The target was an RNA polymerase sigma factor from Actinomycetes, and the binder was a nanobody, numbered sequentially along the chain shown.

Target sequence: MAEAVQPEETGGAWALVKAAQEGDMVAFGDLFDRYYDVVFRYVLFRTGDRTLAEDLTQETFVRALRRISSVSYQGRDIGAWFVTIARNLIFDHVKSSRYRLEQTTSEIIELSPSTGGPEQEVLDGATNDELLRCVGKLNPDQQECIQLRFLQGMSVAETAEIMDRNEGAVKALQHRAVRRLAQLLPEGLR
Starting nanobody: QVQLVESGGGLVQAGGSLRLSCAASGRLFLYNNSGWFRQAPGKEREIVGAISYNDEYKYYADSVRGRVTISRDYAQNTVYLQMNSLKPEDTAVYYCAALVELSSDPGGDEEKYDYWGQGTQVTVSS

Here is the predicted structure of the unmutated complex.
């Protein structure tokens, strides 16, 4: 029943979740303030449309509020749960817009250091603009994995939850994505 | 409105090659399975081949086995149908189609495809 990982002091995020579950709307507002940018950057990356990303990010938190009574601590940051809701809303939007297409302007996504290791060394050796261009050549699973793991700083476990895959699959996908990026990056930029 | 735009059709001699392109607008179309269909005069539309959104699954109809290849360019959001060793019976209007499905097998079932292009004519002379 209990996992091996003790709930350490988690910086108050799960305390805010518990308070929100008990009806404290100020606590939910604090969650919104803390996690808005994480969700927005994820949705913006996936959709390439700032107006849509604003709309879906707001809807993410509306749905989160209605469902917060059902979420429980699983050893992962609550941000992964919010991003999971956002991911589902993106898919719902794609299905609902089958008779509508909108031209979008891609937004520049700023890279953030997130992990150490061989994969991070490849990313550190590239310019932001060159890396983002090369990421756009990957298949969508690889792009999402790179976004979550290295641009949003999600753990392997959090990425697995968001992408609805096991951790081994995420590690394999990450490895393939990084190897492909290394092939695409110009030699002189390393 | 969904816009899938085919190009690359035309007149070609038997034994020749053509490369059809299907460009989609919008980043959200990266998440679509894609298919190529064709309709010859007086016949029902039939699948030529399909490719999953992540390139892990591909399907080709027996009638084109070994002569066509489907590929994708994610940066340009474009799906290609490379056709080689063309025969007069390949003469048809070729349609690009997209299925909004993240799971598994792209499938050959025409009724599952949500979006369709206007088609491009391929004529193979003998």
């Amino acid at each position: 029943m209990a996992e091996a990982v003790q709930p350490e002091e988690t910086g108050g995020a799960w305390a805010l979740v518990k308070a929100a579950q008990e009806g404290d709307m100020v606590a939910f507002g604090d969650l919104f303030d803390r996690y808005y940018d994480v969700v927005f950057r994820y949705v913006l990356f996936r959709t390439g449309d700032r107006t849509l990303a604003e709309d879906l990010t707001q809807e993410t938190f509306v749905r989160a509020l209605r469902r917060i009574s059902s979420v429980s601590y699983q050893g992962r940051d609550i941000g992964a749960w919010f991003v999971t809701i956002a991911r589902n809303l993106i898919f719902d939007h794609v299905k609902s817009s089958r008779y509508r297409l909108e031209q979008t302007t891609s937004e520049i996504i700023e890279l953030s250091p997130s992990t150490g290791g061989p994969e991070q060394e490849v990313l550190d050796g590239a310019t932001n603009d060159e890396l983002l261009r090369c990421v756009g050549k990957l298949n969508p699973d690889q792009q999402e994995c790179i976004q979550l793991r290295f641009l949003q700083g999600m753990s392997v476990a959090e990425t697995a939850e968001i992408m609805d895959r096991n951790e081994g699959a995420v590690k394999a996908l990450q490895h393939r994505a990084v190897r492909r990026l290394a092939q695409l990056l110009p030699e002189g930029l390393r | 409105q969904v816009q899938l735009v085919e190009s690359g059709g035309g007149l070609v001699q038997a034994g020749g090659s053509l490369r059809l392109s299907c460009a989609a607008s919008g980043r959200l179309f990266l998440y679509n399975n894609s298919g190529w269909f064709r309709q010859a005069p007086g016949k029902e539309r039939e699948i030529v081949g399909a490719i999953s959104y992540n390139d892990e699954y591909k399907y080709y109809a027996d009638s084109v086995r070994g002569r066509v290849t489907i590929s994708r360019d994610y940066a340009q959001n474009t799906v290609y149908l490379q056709m080689n060793s063309l025969k007069p019976e390949d003469t048809a209007v070729y349609y690009c189609a997209a299925l909004v499905e993240l799971s598994s097998d792209p499938g050959g079932d025409e009724e599952k495809y949500d979006y369709w292009g206007q088609g491009t004519q391929v004529t193979v002379s003998s």

All structures and all binding outcomes described here were computed by a structure prediction model; none was measured in an experiment.

### Tyr53 and Val100

The first mutant carried tryptophan in place of Tyr53, in the second binding loop (CDR2), and alanine in place of Val100, in the third (CDR3). Computed binding went down relative to the template, the best design so far, which at this point was the starting nanobody. In the template, Tyr53 lay against the target's Pro140 and Asp141 and hydrogen-bonded to Asp141, while Val100 rested on the target's Val94 and Lys95. The model placed neither new side chain with confidence. Alanine is smaller than valine and may have covered Val94 less well, but the two substitutions were not separated. The template was unchanged.

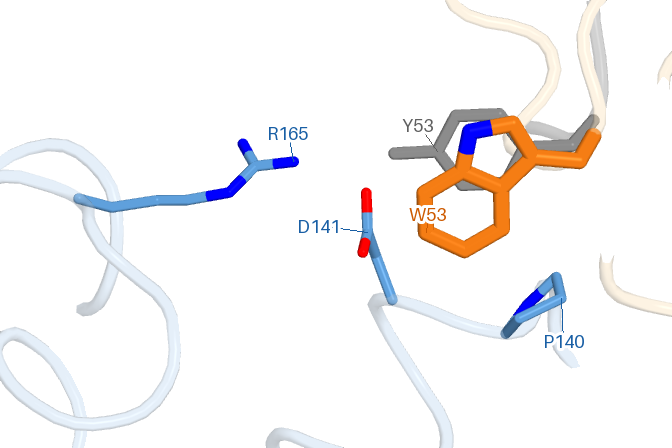
Tryptophan in place of the binder's Tyr53, with the old side chain in gray, the new one in orange and the target's Pro140, Asp141 and Arg165 in blue. Only one of the repeated predictions is pictured each time, with dashes for its possible hydrogen bonds; the text follows the consensus of the predictions, so the two can differ.

### Tyr53 and Asn54

Arginine in place of Tyr53 was combined with glutamate in place of its CDR2 neighbor Asn54, and the mutant was expected to be a far weaker binder. Asn54 had sat against the target's Asn139 and, like Tyr53, had hydrogen-bonded to Asp141. Neither replacement settled into a reliable position. Glutamate would bring a negative charge towards the negative Asp141, a likely source of repulsion, although the share due to arginine cannot be told. The starting nanobody remained the template.

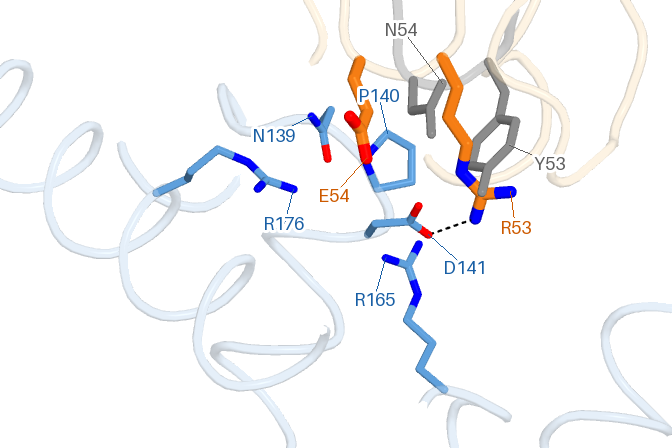
Arginine in place of Tyr53 and glutamate in place of Asn54, near the target's Asn139, Pro140 and Asp141.

### Leu28 and Tyr31

In the first binding loop (CDR1), phenylalanine was substituted for Leu28 and arginine for Tyr31. Predicted binding fell by a large margin. Leu28 had nestled against the target's Thr47 and Val94; Tyr31 had hydrogen-bonded to Arg46 and lain against Arg46 and Pro140. The model was not confident of where either new residue would go. One plausible cause is the loss of the aromatic ring at position 31, but phenylalanine at position 28 may have contributed. The mutant was not carried forward.

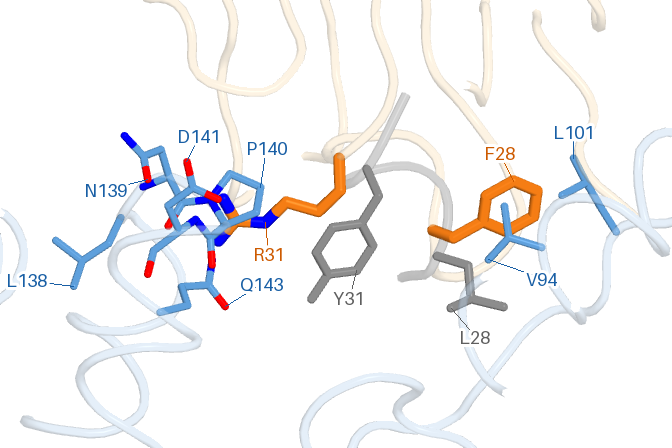
Arginine in place of Tyr31 and phenylalanine in place of Leu28, laid onto the earlier design's pose, near the target's Val94, Pro140 and Gln143.

### Leu30 and Tyr115

This mutant had asparagine in place of Leu30 in CDR1 and arginine in place of Tyr115 in CDR3. It was expected to be a weaker binder than the template. Leu30 had made only light contact with the target's Pro140 and Gln143. Tyr115 had done more, resting on Arg98 and hydrogen-bonding to the backbone of Ser97 and Arg98. Both new side chains were left without a dependable placement. Arginine at position 115 would face the like charge of Arg98, which may have been unfavorable, but the pair does not show which substitution mattered more. The template stood.

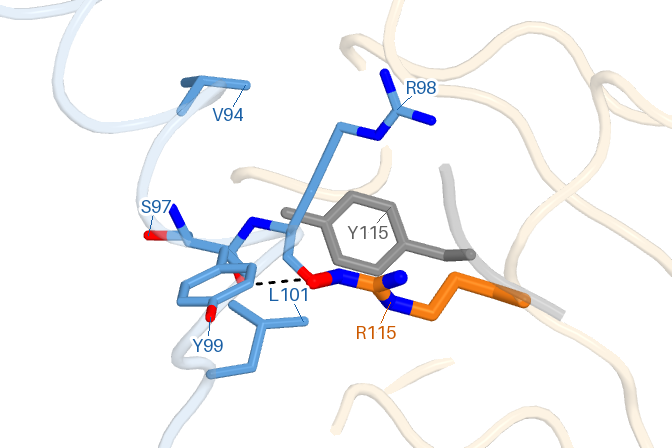
Arginine in place of Tyr115, near the target's Ser97, Arg98 and Tyr99.

### Tyr115

With tryptophan in place of Tyr115 as the only substitution, computed binding stayed about the same. The hydrogen bonds to the backbone of Ser97 and Arg98 were gone, yet tryptophan still lay against Arg98 and also reached the target's Leu101. The broad aromatic surface probably made up for the lost hydrogen bonds. As there was no gain, the starting nanobody was kept as the template.

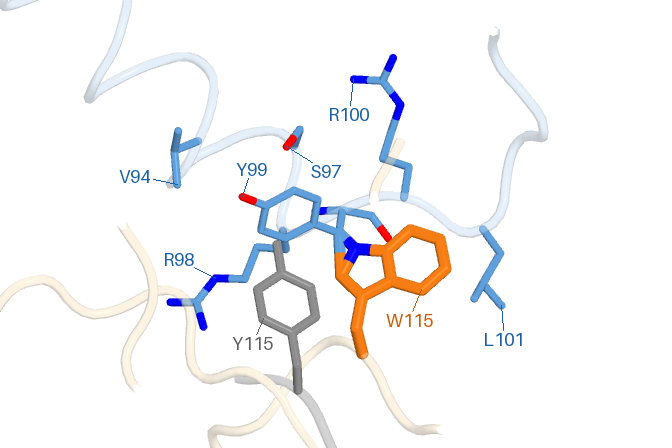
Tryptophan in place of Tyr115, near the target's Arg98 and Leu101.

### Phe29 and Tyr31

Proline in place of Phe29 and aspartate in place of Tyr31, both in CDR1, gave a mutant with far weaker predicted binding. Phe29 had no lasting contact with the target, whereas Tyr31 both hydrogen-bonded to Arg46 and covered Arg46 and Pro140. Neither replacement could be placed with confidence. Aspartate carries the charge opposite to that of Arg46, but it has no ring to cover the surface, and this may have counted for more. Proline could also have disturbed the loop, so the cause remains open. The template did not change.

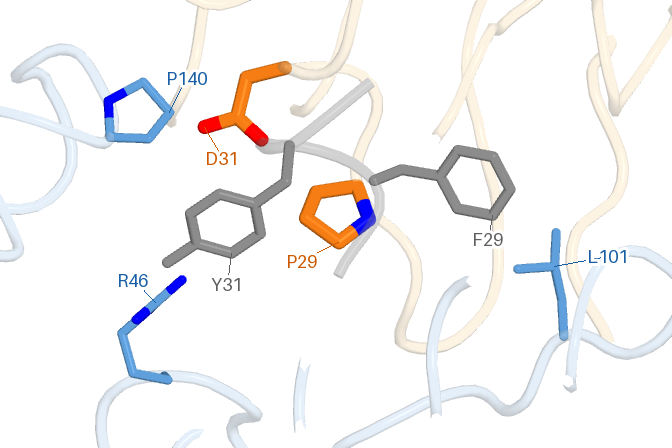
Aspartate in place of Tyr31 and proline in place of Phe29, laid onto the earlier design's pose, near the target's Arg46 and Pro140.

### Asn32 and Val100

Phenylalanine replaced Asn32 in CDR1, and proline replaced Val100 in CDR3. Computed binding went up, and this mutant became the new template. Asn32 had just grazed the target's Val94; Phe32 touched both Val94 and Tyr99, though still lightly. Pro100 kept the contact with Val94 but gave up the one with Lys95. Elsewhere, Arg27 no longer lay against Arg46, and Tyr115 lost its contact with Arg98 and its hydrogen bond to that residue's backbone. The listed contacts therefore do not account for the gain. A nonpolar ring beside Val94 and Tyr99 may have helped, but the credit cannot be divided between the two substitutions.

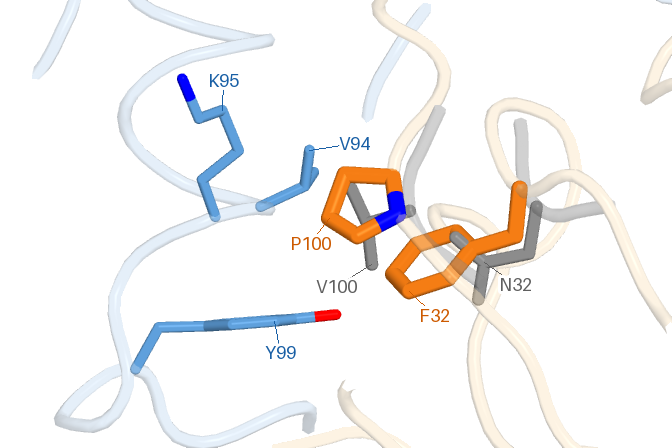
Proline in place of Val100 and phenylalanine in place of Asn32, near the target's Val94, Lys95 and Tyr99.

### Leu28 and Asn54

On the new template, threonine was substituted for Leu28 and aspartate for Asn54. The mutant was expected to be a much weaker binder. Leu28 now rested on the target's Thr47 and Tyr99. Asn54 hydrogen-bonded to Asp141 through its side chain and to Asn139 through its backbone. Once again, the model offered no trustworthy position for either new side chain. Aspartate at position 54 would set two negative charges near each other, while threonine is smaller and more polar than leucine; either could have contributed. The template was retained.

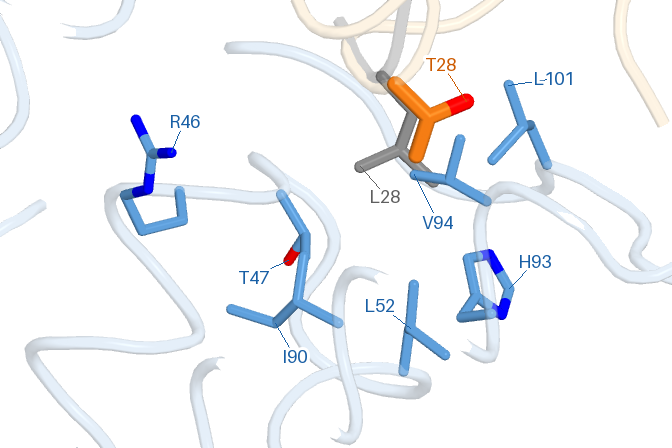
Threonine in place of Leu28, near the target's Thr47, Val94 and Leu101.

### Tyr57 and Leu102

Glutamate in place of Tyr57 in CDR2, together with serine in place of Leu102 in CDR3, raised computed binding, and the mutant was taken forward as the template. Position 57 had no lasting contact with the target before or after the substitution. At position 102, leucine had lain against Lys95, while serine sat against Phe91. Tyr31, itself unaltered, gained contact with the target's Ile90. These are modest changes, and they do not clearly explain the improvement or show which substitution produced it.

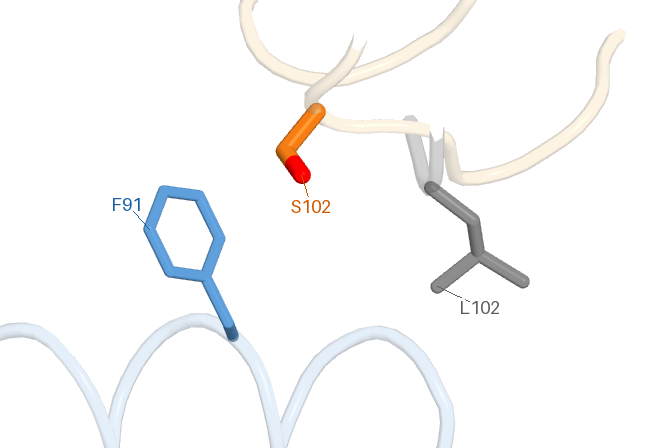
Serine in place of Leu102, with the old binder laid onto the new pose, near the target's Phe91.

### Tyr31

Aspartate in place of Tyr31 was now tested alone, and predicted binding dropped sharply. In this template, Tyr31 was a hub of the CDR1 contact: it hydrogen-bonded to Arg46 and to that residue's backbone, and lay against Arg46, Ile90, Phe91 and Val94. Aspartate found no confident placement. A small, charged side chain cannot replace an aromatic ring against the nonpolar Ile90, Phe91 and Val94, which probably explains the loss. With no second substitution present, the effect belongs to position 31. The template was kept.

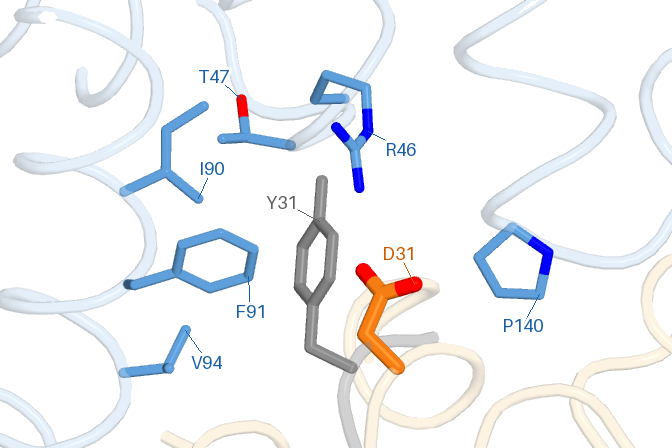
Aspartate in place of Tyr31, laid onto the earlier design's pose, near the target's Arg46, Ile90, Phe91 and Val94.

### Leu30

The mutant with glycine in place of Leu30 was expected to be a weaker binder. Leu30 had rested on the target's Pro140, and glycine left only a faint contact there. Arg27 also lost its hydrogen bonds to Gln143 and to the backbone of Phe45, while Glu56 gained a salt bridge with the target's Arg176. The simplest inference is that removing a nonpolar side chain beside Pro140 cost more than the new salt bridge returned. The substitution was not adopted.

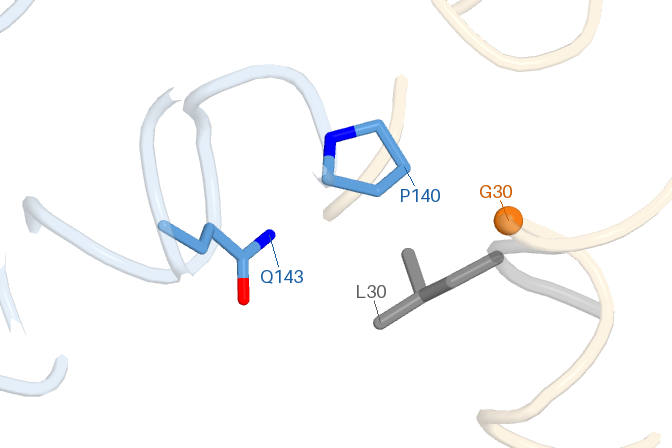
Glycine in place of Leu30, near the target's Pro140 and Gln143.

### Glu101

Arginine in place of Glu101, in CDR3, made computed binding far stronger, and this mutant became the template. Glu101 had no lasting contact with the target. Arg101 formed a salt bridge with Asp141 and lay against Phe91, although it also came close to the like-charged Arg87. Tyr31 lost its hydrogen bond to the backbone of Arg46. The gain is most simply attributed to the pairing of opposite charges at Asp141, which appears to have outweighed both drawbacks.

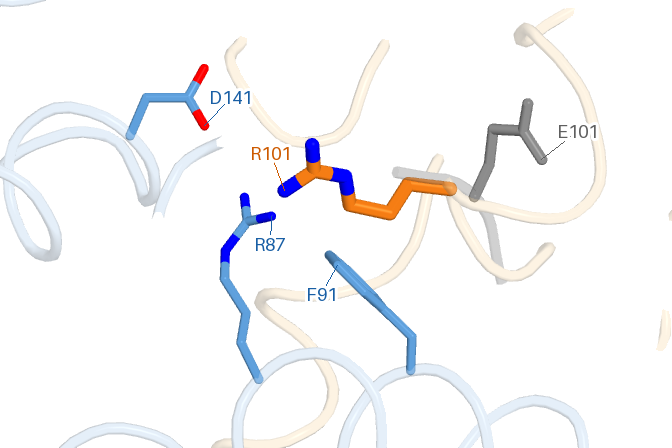
Arginine in place of Glu101, near the target's Arg87, Phe91 and Asp141.

### Leu28

Glycine in place of Leu28 brought a large fall in predicted binding. Leucine had filled the space beside the target's Thr47, Val94 and Tyr99; glycine held no lasting contact. Tyr31 regained a hydrogen bond to the backbone of Arg46, but Arg101 moved near the like charge of Arg46. Loss of the nonpolar side chain is the likely cause, and here no other substitution was involved. The template with Arg101 was retained.

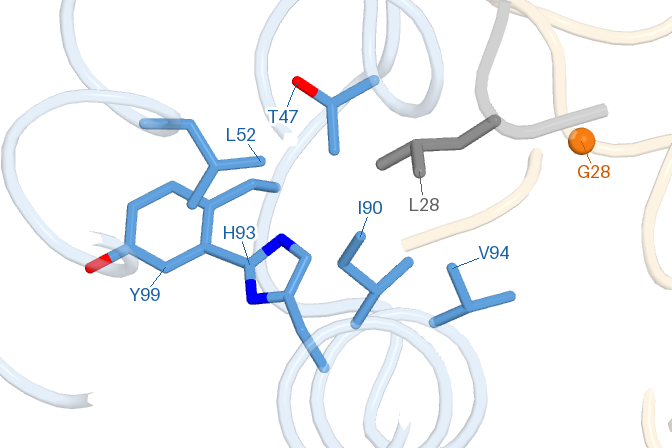
Glycine in place of Leu28, near the target's Thr47, Val94 and Tyr99.

### Tyr31 and Tyr53

Aspartate in place of Tyr31 was joined by phenylalanine in place of Tyr53. The mutant was expected to be a far weaker binder. Tyr31 had covered Arg46, Ile90, Phe91 and Val94, and Tyr53 had bonded to Asp141 and lain against it and Pro140. Neither new residue was confidently placed. Since aspartate at position 31 had been just as damaging alone in the previous template, it may be enough to explain the result, and the effect of phenylalanine cannot be read. The template was unchanged.

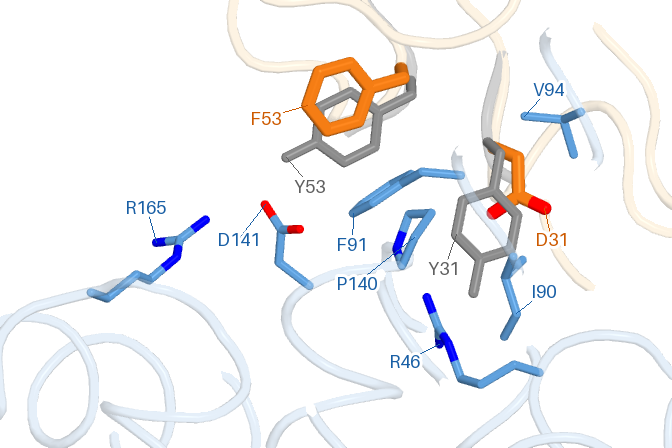
Aspartate in place of Tyr31 and phenylalanine in place of Tyr53, laid onto the earlier design's pose, near the target's Arg46, Phe91, Pro140 and Asp141.

### Gly26 and Leu30

Aspartate in place of Gly26 and valine in place of Leu30, both in CDR1, left computed binding about level with the template. Asp26 gained a hydrogen bond to the target's Tyr99 and contact with Thr104, and Gln1 gained a hydrogen bond to the backbone of Arg100. Arg27 lost its contact with Gly48. Val30 still rested on Pro140, presumably because it too is nonpolar. The new contacts brought no predicted advantage, and the mutant was set aside.

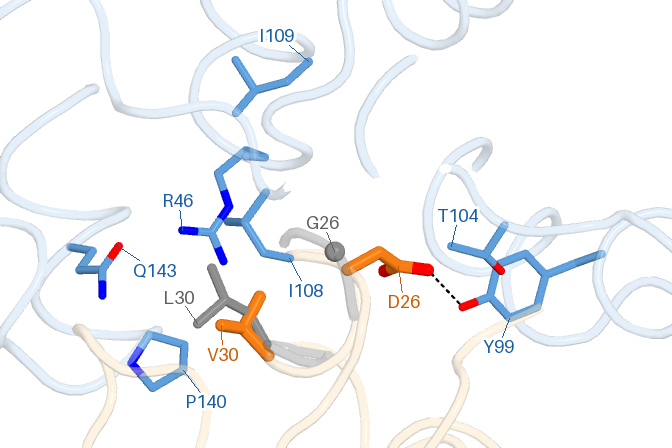
Valine in place of Leu30 and aspartate in place of Gly26, near the target's Tyr99, Thr104 and Pro140.

### Leu28 and Asn54 again

Glycine in place of Leu28 was paired with histidine in place of Asn54, and predicted binding was again far lower. Leu28 had covered Thr47, Val94 and Tyr99; Asn54 had sat against Asn139 and hydrogen-bonded to Asp141. Neither replacement had a confident position. Glycine at position 28 had caused a similarly large loss alone in this same template, so the effect of histidine remains unknown. The template stayed in place.

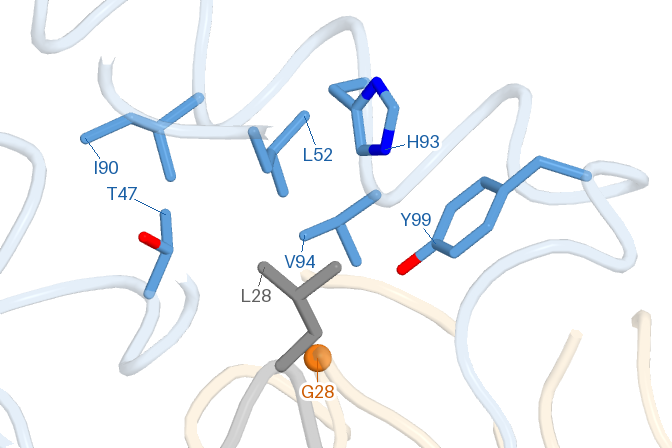
Glycine in place of Leu28, near the target's Thr47, Val94 and Tyr99.

### The final design

The best design was therefore the template carrying Phe32, Glu57, Pro100, Arg101 and Ser102. It is expected to be a far stronger binder than the starting nanobody, and its interface was modelled with confidence.

Final nanobody: QVQLVESGGGLVQAGGSLRLSCAASGRLFLYFNSGWFRQAPGKEREIVGAISYNDEEKYYADSVRGRVTISRDYAQNTVYLQMNSLKPEDTAVYYCAALPRSSSDPGGDEEKYDYWGQGTQVTVSS

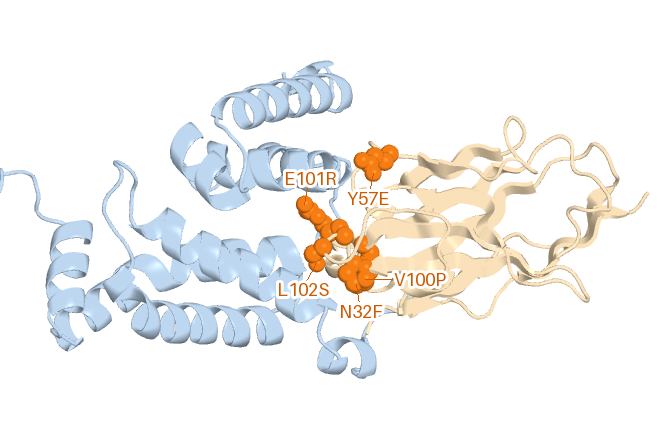
The whole final complex, with the target in pale blue, the binder in pale orange and the side chains that differ from the start as orange spheres.

### What this target wants from a binder

The predictions favor a nonpolar and aromatic CDR1. Tyr31 should stay: aspartate was very damaging even alone, and no replacement tried there was tolerated. Position 28 needs leucine's nonpolar bulk against Thr47, Val94 and Tyr99, as the loss with glycine alone showed. Position 30 needs a nonpolar side chain beside Pro140; valine appeared acceptable, glycine did not.

Around Asp141, the predictions favor a positive charge from CDR3, and Arg101 gave the clearest single gain. Tyr53 and Asn54 also serve this region. Every mutant altered at either position was predicted to bind less well, but always with a second substitution, so the advice to keep them is provisional. Adding negative charge at position 54 is best avoided.

At position 115, an aromatic residue is favored: tryptophan matched tyrosine, whereas arginine, near Arg98, accompanied a loss in a paired mutant. Phe32 with Pro100, and Glu57 with Ser102, are worth keeping as pairs, since their separate contributions were never resolved.